# A helical minibinder on a methyltransferase family protein

The target is a methyltransferase family protein, or possibly one domain of it: MTPERPGPDEPGDHYFTAEPASADERRTLSVELAGAPREVEVAPGVFSPGRIDAGTSVLLRQVEPPESAGTFLDLGCGWGPISLSLALAQPQAVVWGVDVNQRALDLLRRNAVRLGCDGVRAVTADEVPADVVFDEIWSNPPIRVGKAVLHELLRTWLPRLAPGGRAYLVVQKNLGADSLQSWIGRELPGLTAARLASSKGFRVLRVSREEPGG

The starting design is a 74-residue minibinder: SEADEDEERRLRRAPSMTLEEIVEEAREIVEERIERDGEEVSPEEIEERIRELVSMMLLIVGPRRREERARRRR

Predicted complex (target, then binder):
């Protein structure tokens, strides 16, 4: 059965009215997360539904997992490879998996149950309480969103780092990674950015928030 | 650039927009970028770029709307 065509006066809502995937659409995939093979569910209609995408793979390989429990953010979580990796590394952490696509959030919730990750919170951005701060923020933002959108995304979320907190961002090298690094340090008060790694055309940036009383 | 600064200004207004307005704004931004760059882009790719842009705009506006509502209740 093909989906019904939207009416002529409803031009925009279809991008974000996707229902959770049905059982016929879901399939299992074996992926390495947190040092071991894990079985997860994926489905069409989410980002990278057949594998851990290359940018996320670079991010997960190049950054040490968190050394202690805390409050973590996976910004743009998809079906959950970053969220699940963080939760498996630190089972006592609270991990906020944030996305806009309800199909992706449902997959993350299912995968969290499957893997025993009780600390995962799969939510939309406006469901994160305003007073939550993050010890770590991890993100692989889409490559084609443009500089303006990326700057506004970071202005929105990086100030939510706790004092002494860190963010890890993966971006394509040829899409302005050096400019982004400089922009963060120049424009976002109390934050510094450094190159942590470059691999396979991607750059991993580490953003650090200063501690008070320094 | 001037185009980047214009897009930033437009994005800062997004918390006051409905979803329909955000989609419309994203379409305009994507189409302006394609025209400016002289790029040949399939209709399917255009819609994918709009979807990605709307997704990021919603990640930006959600916290800002929550913050605005909290401020007004004080």
């Amino acid at each position: 059965m093909t989906p019904e065509r939207p009416g002529p006066d409803e031009p925009g809502d279809h991008y974000f009215t996707a229902e959770p995937a049905s059982a016929d659409e879901r399939r299992t995939l074996s992926v390495e997360l947190a040092g071991a093979p894990r079985e997860v569910e994926v489905a069409p209609g989410v980002f990278s539904p057949g594998r851990i995408d290359a940018g996320t793979s670079v991010l997960l390989r190049q950054v040490e997992p968190p050394e202690s429990a805390g409050t973590f953010l996976d910004l743009g979580c998809g079906w959950g490879p970053i969220s699940l990796s963080l939760a498996l590394a630190q089972p006592q952490a609270v991990v906020w998996g944030v996305d806009v696509n309800q199909r992706a959030l449902d997959l993350l919730r299912r995968n969290a149950v499957r893997l025993g990750c009780d600390g995962v919170r799969a939510v939309t951005a406006d469901e994160v309480p305003a007073d939550v701060v993050f010890d770590e923020i991890w993100s692989n933002p889409p490559i084609r969103v443009g500089k303006a959108v990326l700057h506004e995304l970071l202005r929105t979320w990086l100030p939510r780092l706790a004092p002494g907190g860190r963010a890890y961002l993966v971006v394509q090298k040829n899409l302005g990674a050096d400019s982004l690094q400089s922009w963060i340090g120049r424009e976002l008060p109390g934050l510094t950015a450094a190159r942590l790694a470059s691999s396979k055309g991607f750059r991993v940036l580490r953003v650090s928030r200063e501690e008070p009383g320094g | 650039s001037e185009a980047d600064e214009d897009e930033e200004r437009r994005l800062r207004r997004a918390p006051s927009m409905t979803l329909e307005e955000i989609v419309e704004e994203a379409r305009e931004i994507v189409e302006e970028r394609i025209e400016r760059d002289g790029e040949e882009v399939s209709p399917e790719e255009i819609e994918e770029r709009i979807r990605e842009l709307v997704s990021m705009m919603l990640l930006i506006v959600g916290p800002r709307r929550r913050e605005e509502r909290a401020r007004r209740r004080r």

All structures and binding effects described here are computed, not measured.

The binder has three helices. Helix 3 supplies most of the interface, laying M56, L58, L59, I60 and P63 on a largely nonpolar target surface that includes F16, V100, V149, L153 and W157. Helix 1 runs alongside target residues K147 to E152, and salt bridges to the target's R144, K147 and E152 border the site. Each mutant is compared with the incumbent, the best design so far, which is initially the starting design.

## The middle of helix 3

If L59V is applied to the binder, predicted binding falls sharply. The leucine reaches the target's L75, D99, V100 and L153, and its backbone hydrogen-bonds to W157. Valine keeps that bond and the contact with L153 but loses the other partners. Shorter by a carbon, it probably leaves the pocket partly empty.

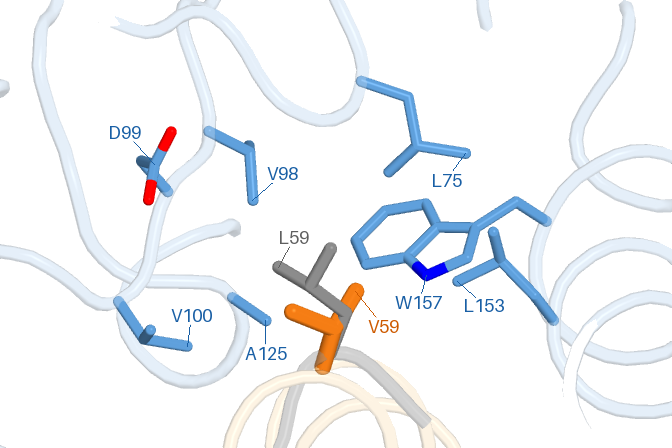
L59V among target residues including L75, V100, L153 and W157, with the old side chain gray, the new one orange and the target's residues blue. Here and below, any dashes link polar atoms that lie close in one sampled model; the description keeps to bonds found in a majority of the models.

The modeled complex suggests that I50M leaves binding about where it was. Neither isoleucine nor methionine holds a lasting contact with the target from this part of helix 3, so the exchange has little to act on. The starting design remains the incumbent.

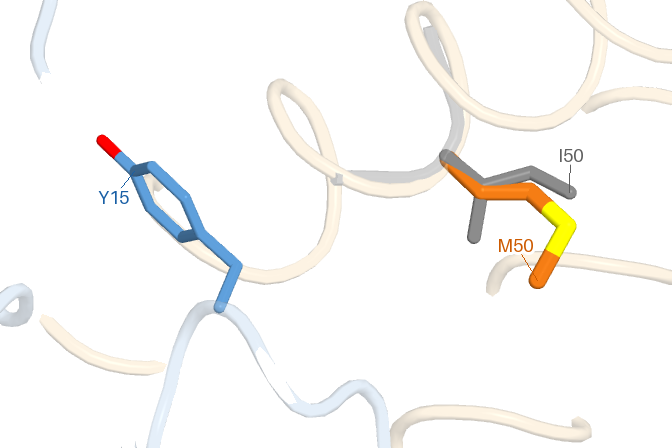
I50M, shown with the target's Y15.

## Helix 1 and the target helix around E152

Relative to the incumbent, L11E is predicted to disfavor complex formation strongly. The leucine rests on the target's A148, V149 and E152, whereas the mutant cannot be placed on the target with confidence. A plausible reading is that a carboxylate suits neither the nonpolar patch nor the neighboring negative charge.

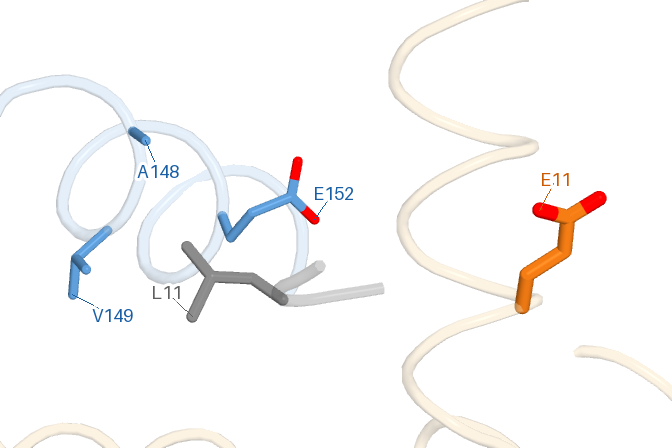
L11E, overlaid on the earlier design's pose, with the target's A148, V149 and E152.

With E8F, binding is expected to stay roughly level. The glutamate touches the target's A148 and hydrogen-bonds to H151, but lies near the like-charged E152. Phenylalanine trades these interactions for packing against E152, while binder R12 loses its salt bridge to that residue. Gains and losses may cancel, and the substitution is not kept.

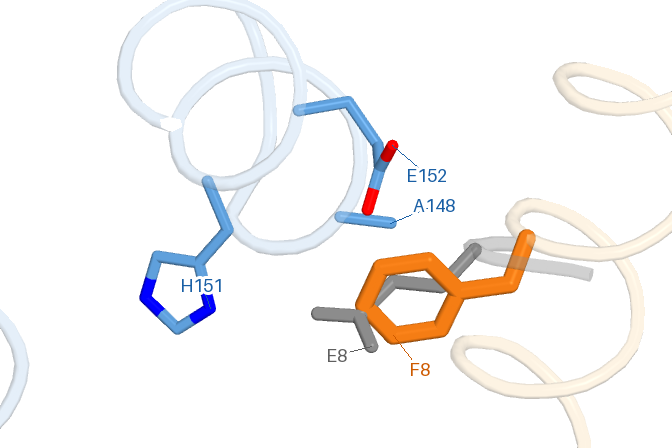
E8F beside the target's A148, H151 and E152.

## Along the binding face of helix 3

Modeling suggests that L58Y, L59M and I60T together loosen binding greatly. Tyrosine 58 keeps the target's V100 but loses F16. Methionine 59 meets the target's G76 and V98 in place of the leucine's partners, and the backbone bond to W157 disappears. Threonine 60 still touches the target's E152 and L153, though with a more polar side chain. The nonpolar face seems broadly disturbed, but no one substitution can be singled out.

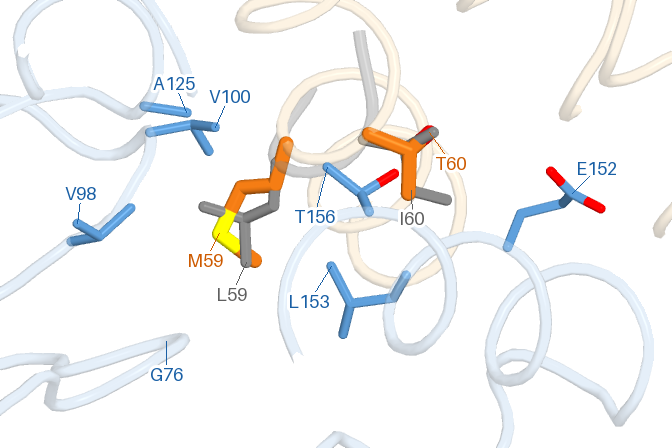
L59M and I60T, with target residues including G76, V98, E152 and L153.

Against the incumbent, G62K appears much less favorable to the modeled complex. Glycine only grazes the target's A125 and D126. Lysine packs against D126 and forms a salt bridge with it, yet binder L59 loses the target's L75 and binder P63 loses T156. A side chain here may prop the helix away from the surface, costing more than an exposed ion pair returns.

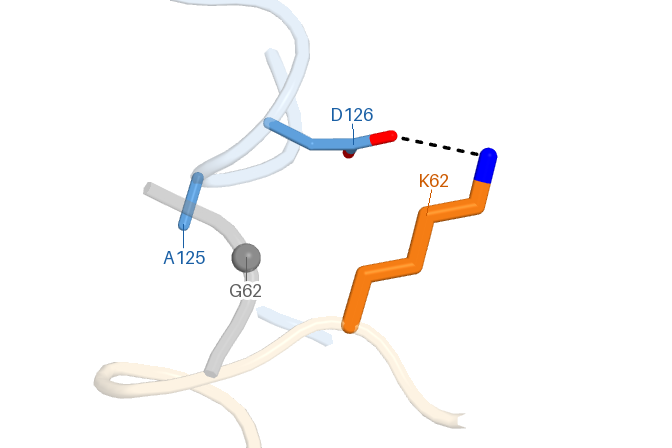
G62K next to the target's A125 and D126.

If the binder carries L59F, predicted binding goes down. The ring retains all the leucine's partners and adds the target's G76 and V98, but neighboring binder L58 loses its contact with V100. The pocket may admit the larger group only by shifting the packing around it, so touching more residues need not mean fitting better.

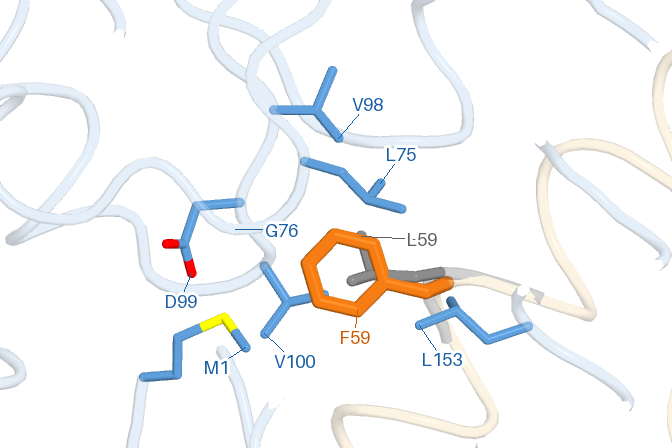
L59F among target residues including L75, G76, V98, V100 and L153.

## The flanking helices and the L75 pocket

The calculations suggest that L11H greatly weakens binding. As with glutamate, the leucine's packing on the target's A148, V149 and E152 gives way to a complex with no reliable placement. Histidine is usually uncharged, so repulsion alone is unlikely to explain both results. The position more probably needs a nonpolar, aliphatic side chain.

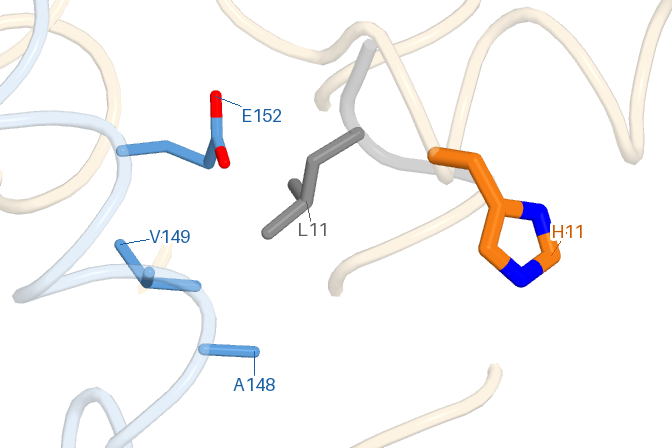
L11H, overlaid on the earlier design's pose, with the target's A148, V149 and E152.

Compared with the incumbent, L19K is predicted to disfavor the complex. This helix 2 leucine only brushes the target's D13 and F16. Lysine packs on F16, as does binder V23 in this mutant, and binder R27 gains a hydrogen bond to the target's Y15. These added contacts do not explain the decline.

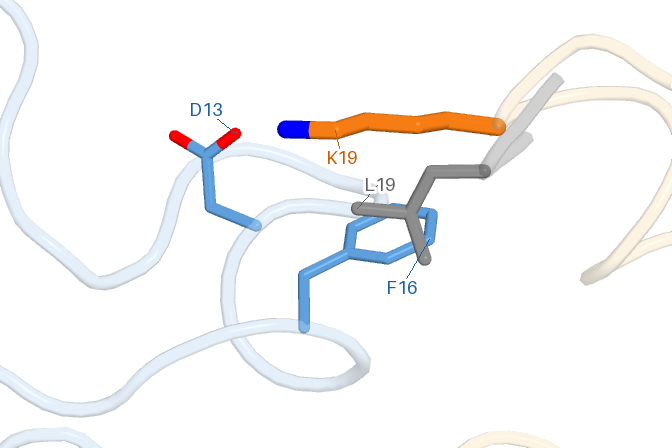
L19K near the target's D13 and F16.

Introducing L59H lowers the computed binding strength. Histidine preserves the leucine's contacts with the target's D99, V100 and L153 and the bond to W157, but loses L75, while binder V54 comes off the target's F16. A polar ring is probably a poor match for this oily pocket. Leucine thus seems to offer a combination of reach, shape and hydrophobicity that the alternatives lack.

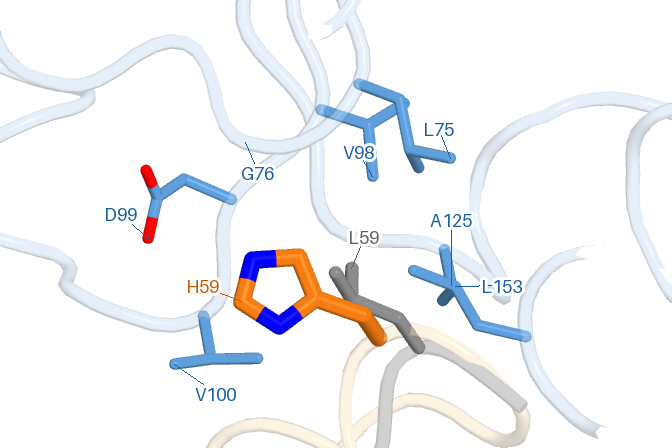
L59H among target residues including L75, D99, V100 and L153.

## The V149 patch and the borders of the site

The modeled complex suggests that M56V tightens binding. Methionine lies on the target's P142, V145 and V149. Valine keeps these and adds L153, although some helix 1 contacts loosen, including binder L11 on the target's A148. A compact, less flexible side chain may let helix 3 seat more snugly. This mutant becomes the incumbent.

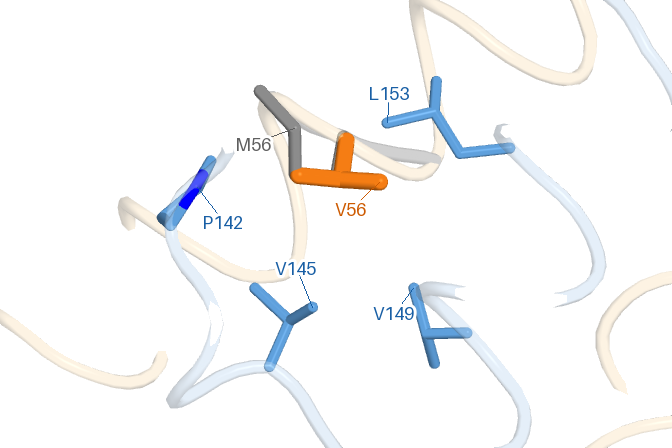
M56V with the target's P142, V145, V149 and L153.

Relative to that design, V23I, I29M and R66A together are predicted to favor complex formation. On helix 2, isoleucine 23 packs on the target's D13, which valine scarcely reached, and methionine 29 just brushes V149, where isoleucine had no stable contact. Alanine 66 gives up the arginine's hydrogen bonds to the target backbone at D126 and V128 and its packing on V128 and P129. It rests on D126 instead, and binder R69 takes over the bond to that residue's backbone. The gain cannot be assigned to any one substitution, and all three pass into the new incumbent.

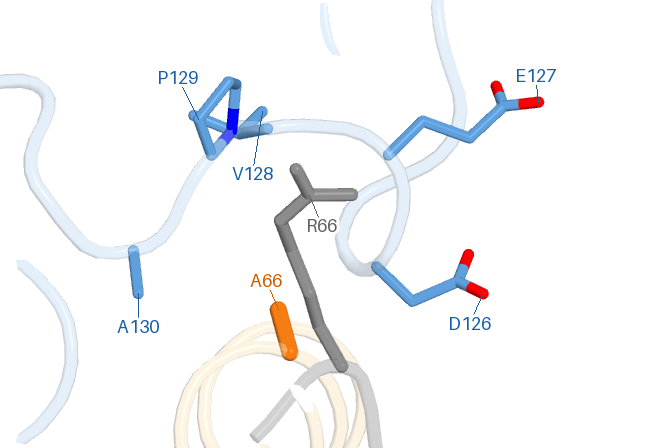
R66A beside target residues D126 to A130.

## Around E152 and the far end of helix 3

If R12F, I60F and A66S are applied together, binding is expected to weaken. The salt bridge from binder R12 to the target's E152, present in the incumbent, is lost, and the phenylalanine finds no lasting partner. Serine 66 loses alanine's contact with the target's D126, as does binder R69 its hydrogen bond there. Phenylalanine 60 adds the target's T156 to E152 and L153, but binder L59 slips from L75. Lost polar contacts, crowding or both could be responsible.

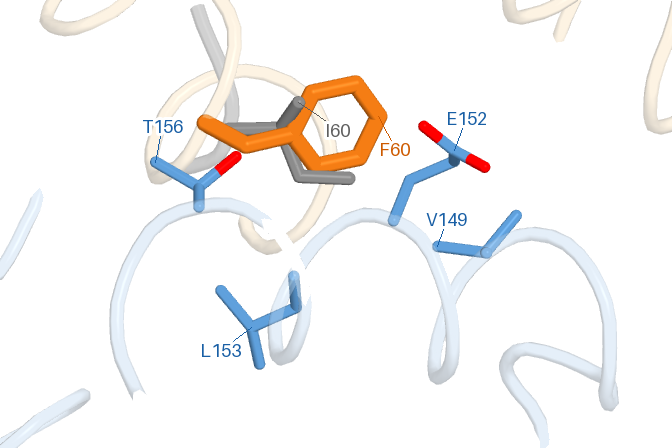
I60F with the target's V149, E152, L153 and T156.

In the model, E67R makes no appreciable difference to binding. Glutamate skims the target's A130, and arginine packs against it. Alanine offers no charged partner to either, which may be why the reversal matters so little. The incumbent stands.

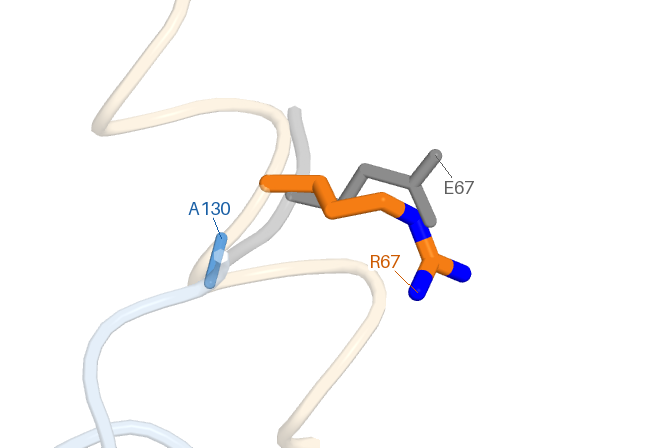
E67R next to the target's A130.

Set against the incumbent, L58F, I60L and G62S together are predicted to disfavor the complex heavily. Phenylalanine 58 keeps the target's V100 but loses F16, as tyrosine did. Leucine 60 retains the isoleucine's partners, while serine 62 lacks even glycine's faint contact with the target's A125 and D126. Binder L59 also loses the target's V100, and binder P63 loses T156 and W157. This resembles the displacement inferred for G62K, although the substitutions' separate effects are unknown.

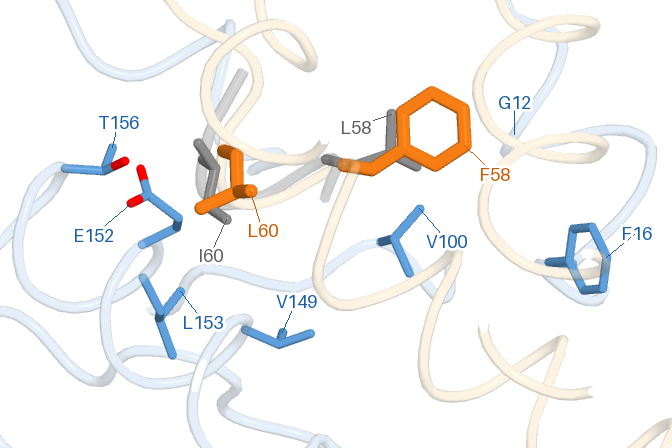
I60L and L58F, with target residues including F16, V100, E152 and L153.

## The interface as a whole

The best design overall carries V23I, I29M, M56V and R66A: SEADEDEERRLRRAPSMTLEEIIEEAREMVEERIERDGEEVSPEEIEERIRELVSVMLLIVGPRRAEERARRRR

Its interface is modeled with confidence, and it is predicted to bind far better than the starting design.

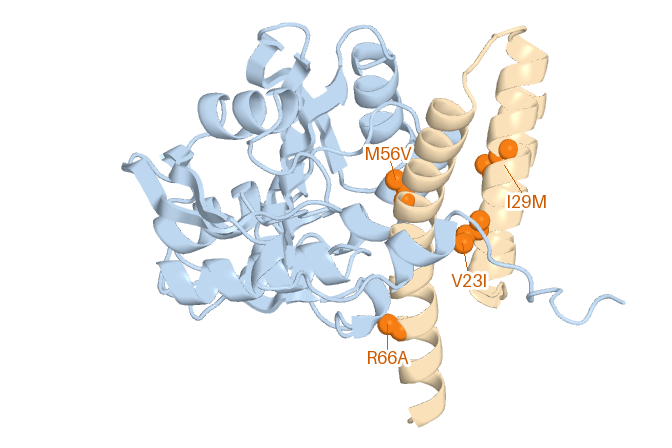
The final complex, with the target pale blue, the binder pale orange and the side chains that differ from the start as orange spheres.

For this target, the predictions favor a closely fitted aliphatic face on helix 3. Its center is leucine at binder position 59, against the target's L75, V100 and L153, with a backbone bond to W157. Valine is preferred to methionine at position 56, and glycine at 62 appears to leave room for P63 to lie on the target's T156 and W157. Helix 1 needs its leucine at 11 on the target's V149 and E152. Leucine at 58 and isoleucine at 60 are the safer choices, though they were only changed in combinations.

Around this core, the favored design has salt bridges from binder R12 and R64 to the target's E152, from D4 to the target's K147, from E45 to the target's R144 and from R69 to the target's D126. Binder positions 8, 50 and 67 tolerate the changes tried. The predictions discourage polar side chains at 11, shorter or ring-shaped ones at 59, and lysine at 19 or 62, even where a substitution brings a new contact or salt bridge.